A nanobody against the response regulator VicR

The site on VicR, a bacterial two-component response regulator, poses a problem of mixed chemistry. Its helices and adjoining loops place leucine and valine side chains among threonines, a lysine and several glutamates. A binder has to cover the hydrophobic patches while accommodating the charged groups beside them.

Target sequence: MRPLILIVDDEEDTRDVLMQIVEKEGYDSSCAHNGTAALKELEEARKHPDLILLDIMMPGVTAKEVVELISTTERYSKIKIIYVSAVNVPEAEEKELLKQKQVVGLIPKPFDLRELVKAIKKAIG

Starting nanobody: QVQLQESGGGLVQAGGSLRLSCAVSGITISNYIMYWYRQAPGKQRELVAIIFRSGNTWYADSAKGRFTISRDNTKNTVYLQMDNLKPEDTAVYYCNAKTPRANYWGQGTQVTVSS

Numbering runs sequentially along each chain and follows no antibody scheme. All structures and the effects of all replacements are inferred by computation, not measured. Each design is made from, and compared with, the best one so far, called the template. Replacements are always in the binder.

Design 1. Changing Arg53 to Ile and Ser54 to Lys is computed to be strongly unfavorable. In the template, these CDR2 residues form a salt bridge with target Glu68 and a hydrogen bond to Glu65, respectively. The variant has no reliable pose. Isoleucine cannot pair with a carboxylate, and lysine may be too long for the serine's place, but the two effects cannot be separated.

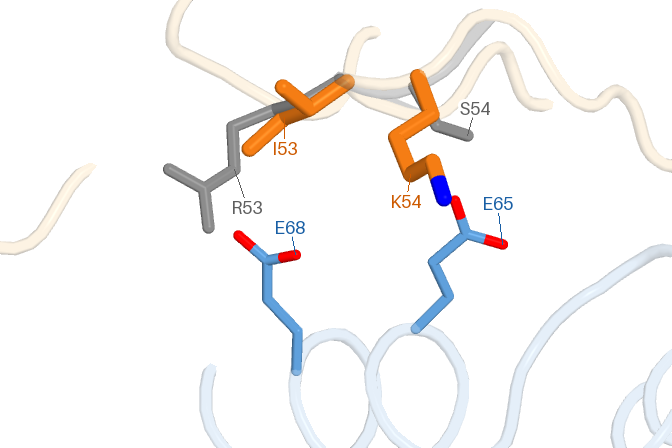
Arg53 to Ile and Ser54 to Lys laid onto the template's pose near Glu65 and Glu68, with old side chains gray, new ones orange and target residues blue. The close-ups each come from a single predicted structure, whose polar contacts are dashed; some don't hold up in repeat predictions, and the text doesn't count them.

Design 2. With Tyr35 to Phe and Phe52 to Lys, predicted affinity is much lower. Tyr35 in CDR1 only grazes target Leu69 and Thr72, whereas Phe52 in CDR2 rests against Leu39, Val61, Glu65 and Leu69. No dependable pose emerges. Putting a charge on this largely hydrophobic patch is the likelier cause, though neither replacement is tested alone.

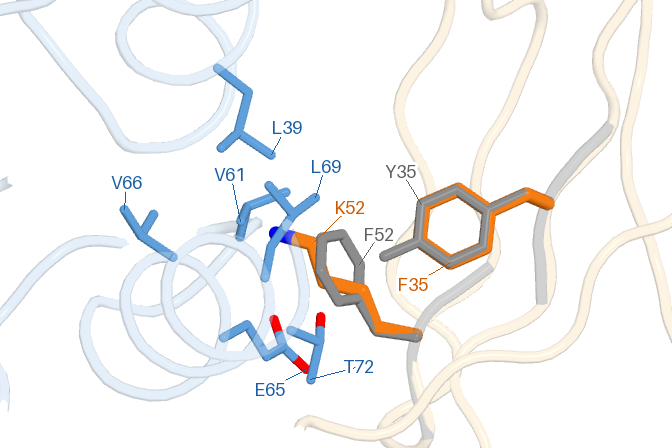
Phe52 to Lys and Tyr35 to Phe laid onto the template's pose, with target Leu39, Val61, Glu65 and Leu69.

Design 3. Replacing Asn56 with Arg gives what is expected to be a far weaker binder. This CDR2 asparagine hydrogen-bonds to the target's Gly60 backbone and to Glu65, against which it also lies. Arginine could in principle pair with the glutamate, yet the model finds no settled pose, perhaps because the space suits only a short side chain.

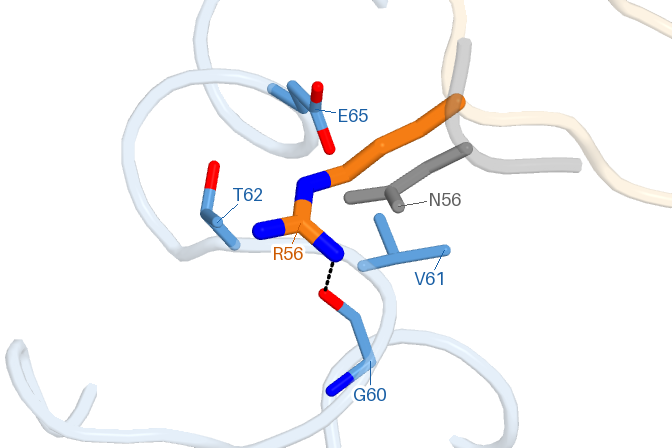
Asn56 to Arg beside target Gly60, Val61, Thr62 and Glu65.

Design 4. Arg53 to Tyr, on its own, is computed to be highly unfavorable. The salt bridge to target Glu68 is no longer possible, and the pose becomes uncertain. A neutral aromatic ring seems a poor substitute for a flexible, positively charged side chain here.

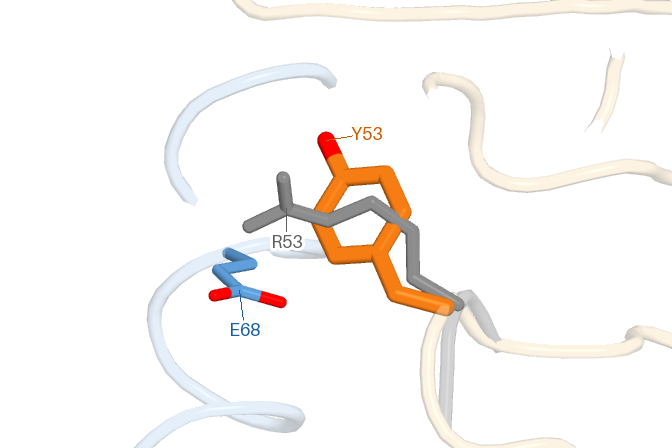
Arg53 to Tyr beside target Glu68.

Design 5. Predicted affinity is far lower for Ser54 to Asp together with Thr57 to Asn. In the template's CDR2, Ser54 hydrogen-bonds to target Glu65 and Thr57 merely brushes Val61. The variant cannot be placed with confidence. Repulsion between Asp54 and Glu65 is plausible, although Asn57 may contribute.

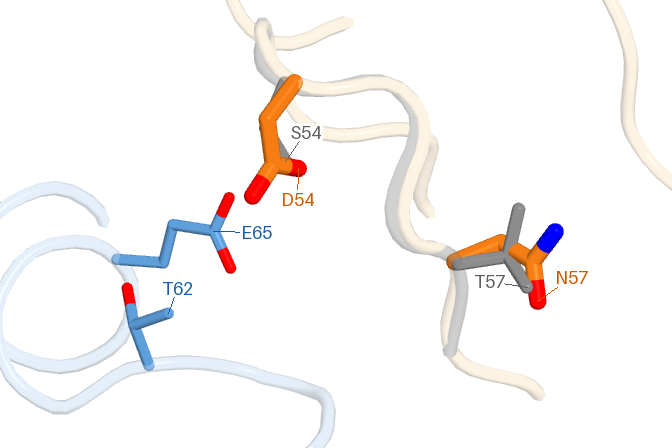
Ser54 to Asp and Thr57 to Asn laid onto the template's pose, near target Thr62 and Glu65.

Design 6. Changing Lys98 to Arg and Thr99 to Asn is computed to be favorable. Both original CDR3 residues make only glancing contact with target Thr72. Asn99 remains as marginal, but Arg98 settles against Thr72 and hydrogen-bonds to Thr73. Its broad guanidinium group may account for the gain, though the replacements are not tested separately. This design becomes the template.

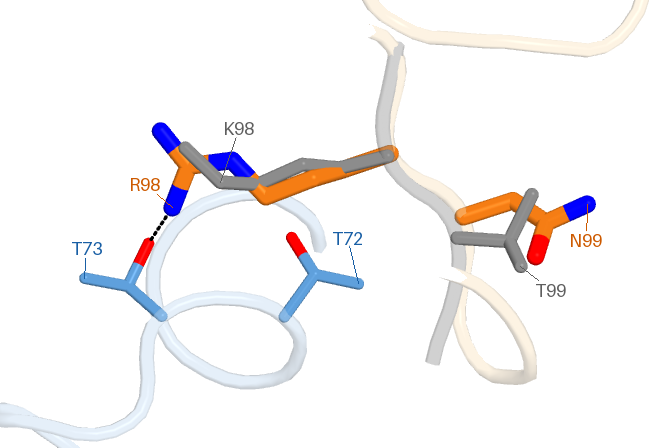
Lys98 to Arg and Thr99 to Asn beside target Thr72 and Thr73.

Design 7. A much weaker binder is expected from Ser54 to Leu with Arg98 to Ala. Leucine lacks the hydroxyl that bonds to target Glu65, and alanine has neither the reach nor the donors that Arg98 offers Thr72 and Thr73. No reliable pose remains, and either loss could be responsible.

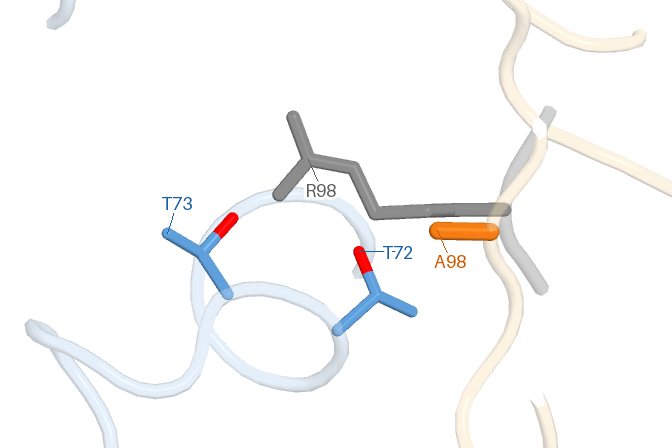
Arg98 to Ala beside target Thr72 and Thr73.

Design 8. For Thr57 to Ile with Arg98 to Gln, predicted affinity is much lower. Ile57 skims target Val61 as threonine did. Gln98 still lies against Thr72 and hydrogen-bonds to it, but the bond to Thr73 is gone. Such modest contact changes do not explain so large a drop; the lost positive charge or an effect of Ile57 on CDR2 may matter.

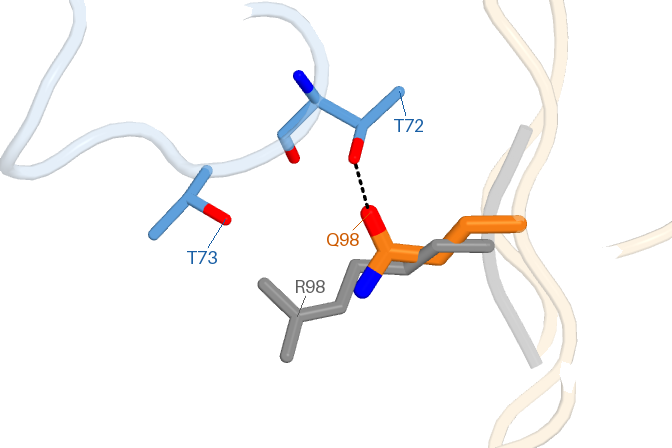
Arg98 to Gln beside target Thr72 and Thr73.

Design 9. Asn99 to Glu is computed to be unfavorable. Either side chain has only a fleeting contact with target Thr72, so the contacts offer no explanation. One possibility is that extra negative charge suits this glutamate-rich surface poorly.

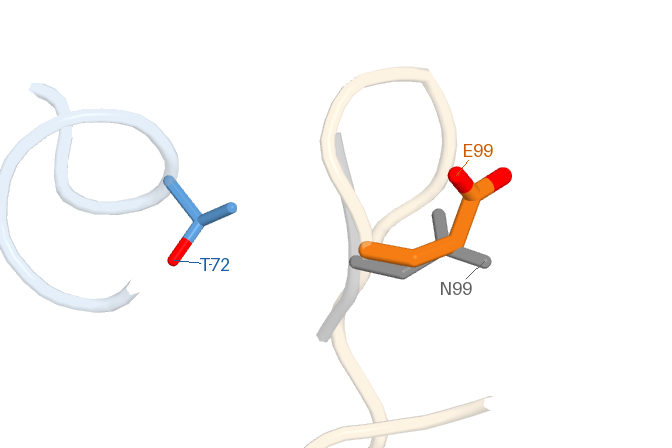
Asn99 to Glu near target Thr72.

Design 10. Thr28 to Ser leaves predicted affinity essentially unchanged. Neither residue at this CDR1 position keeps a contact with the target, so removing a methyl group presumably matters little. Elsewhere, binder Trp58 picks up contact with target Glu43, without evident benefit. The template keeps Thr28.

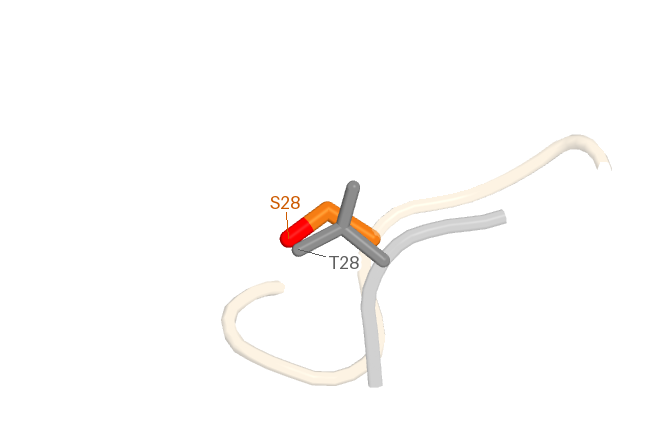
Thr28 to Ser, with no target residue close enough to draw.

Design 11. The replacement of Arg98 with Glu is expected to give a much weaker binder. Where arginine engaged target Thr72 and Thr73, the model no longer finds a trustworthy pose. Reversing the charge near target Glu74 may add repulsion, consistent with the idea that this position prefers a cation.

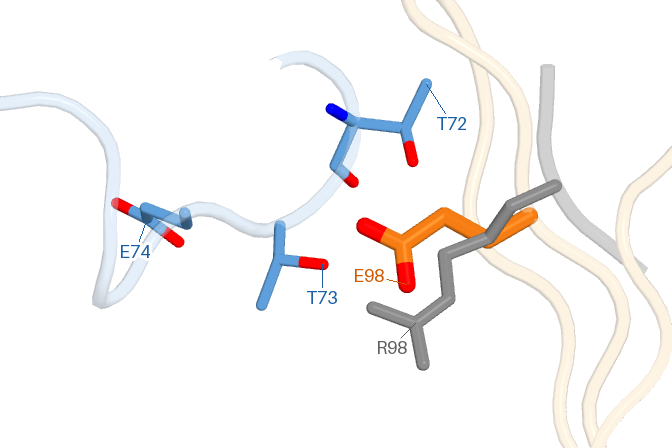
Arg98 to Glu beside target Thr72, Thr73 and Glu74.

Design 12. With Tyr35 to Asn and Arg53 to His, predicted affinity is lower. His53 keeps a hydrogen bond to target Glu68 in place of the salt bridge, while Asn35 grazes only Leu69. Contact with Leu69 passes from binder Phe52 to Ile50, Trp58 gains Glu43, and Arg98 bonds to the Thr72 backbone. These additions apparently fail to offset the lost ion pair, the smaller residue at 35, or both.

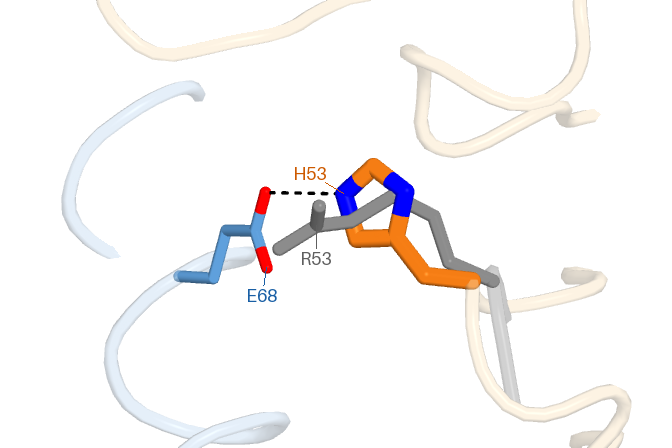
Arg53 to His beside target Glu68.

Design 13. Arg53 to Leu alone is computed to be unfavorable. The salt bridge with target Glu68 disappears, and leucine makes no lasting contact of its own. Every design that removes this arginine fares worse, suggesting that the ion pair matters, although the contacts do not show why leucine costs less than tyrosine did on the earlier template.

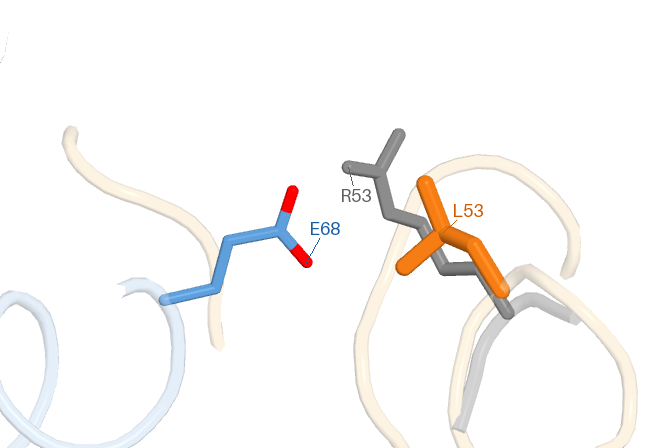
Arg53 to Leu near target Glu68.

Design 14. Changing Asn56 to Asp makes predicted affinity far lower. Aspartate is nearly the same shape but lacks the amide donor for the target's Gly60 backbone and Glu65, and it brings a like charge toward that glutamate. The pose is no longer well defined. Taken with design 3, this suggests a need for a compact, neutral hydrogen-bond donor.

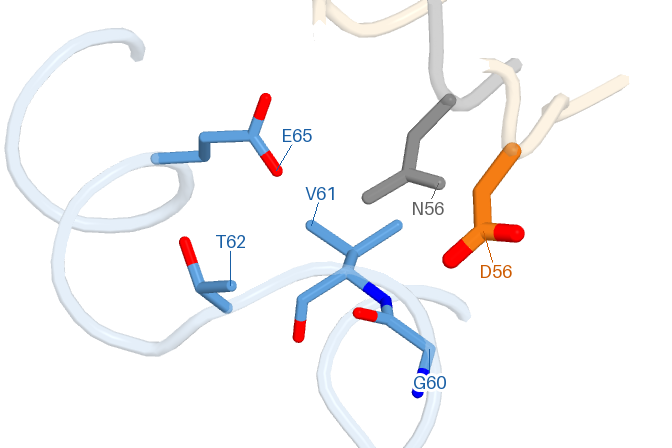
Asn56 to Asp beside target Gly60, Val61, Thr62 and Glu65.

Design 15. Tyr35 to Phe combined with Trp58 to Ile is expected to yield a weaker binder. In CDR2, Trp58 covers target Thr36, Leu39 and Lys40 and hydrogen-bonds to the Thr36 backbone. Ile58 keeps Thr36 and Leu39 and adds Val61, but loses Lys40 and the hydrogen bond. Binder Phe35 and Ile50 now press on Leu69, while Phe52 leaves Leu39 and Asp61 no longer packs against Lys40. The missing indole is the probable cause, though it is not isolated.

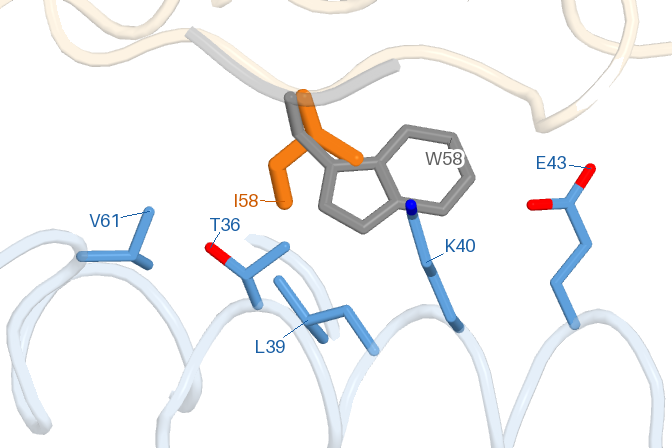
Trp58 to Ile among target Thr36, Leu39, Lys40, Glu43 and Val61.

Design 16. Ala102 to Gly is computed to be favorable. Neither residue at this CDR3 position holds a target contact, and Arg98 even loses its hydrogen bond to target Thr73, so the contacts do not explain the gain. Glycine may let the loop adopt a more comfortable backbone conformation. The replacement is kept.

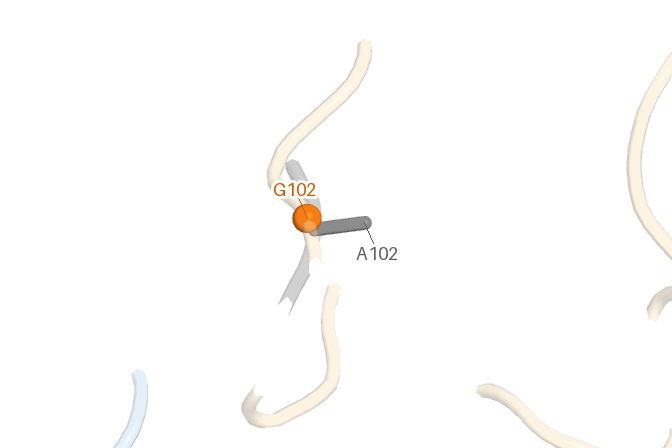
Ala102 to Gly, with no target residue near enough to draw.

Design 16 is the best overall, carrying Lys98 to Arg, Thr99 to Asn and Ala102 to Gly. Its interface is modelled with confidence, and its predicted affinity is much higher than that of the starting nanobody.

Final sequence: QVQLQESGGGLVQAGGSLRLSCAVSGITISNYIMYWYRQAPGKQRELVAIIFRSGNTWYADSAKGRFTISRDNTKNTVYLQMDNLKPEDTAVYYCNARNPRGNYWGQGTQVTVSS

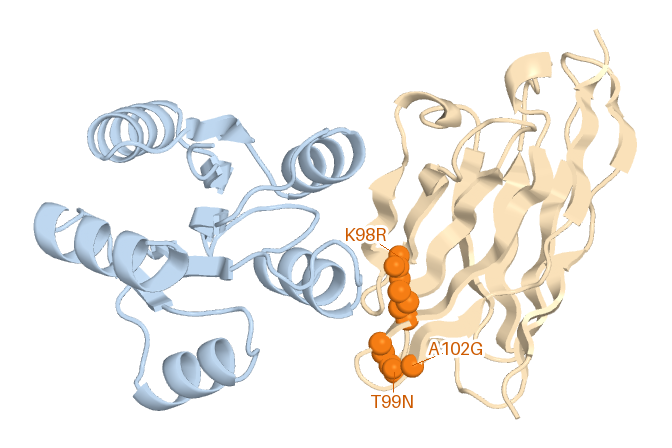
The final complex, with the target pale blue, the binder pale orange and side chains that differ from the start as orange spheres.

The predictions favor an intact CDR2 as the core of the interface. Its polar side has a cation, Arg53, for target Glu68, and small neutral donors, Ser54 and Asn56, for Glu65, with Asn56 also reaching the Gly60 backbone. Its aromatic side has Phe52 over target Leu39, Val61 and Leu69, and Trp58 along Thr36, Leu39 and Lys40. The evidence is firmest for positions 53 and 56, since 52, 54 and 58 change only alongside other residues.

Around this core, binder Ile33 and Tyr35 help cover target Leu69, framework Leu47 meets Glu43, and Asp61 pairs with Lys40 despite lying near Glu44. In CDR3, Arg98 and Pro100 rest on target Thr72, and the predictions favor arginine at 98, with Asn99, and glycine at 102. They argue against new acidic side chains at 54, 56, 98 or 99, long side chains at 54 or 56, and trading away Arg53 or the aromatic rings at 52 and 58.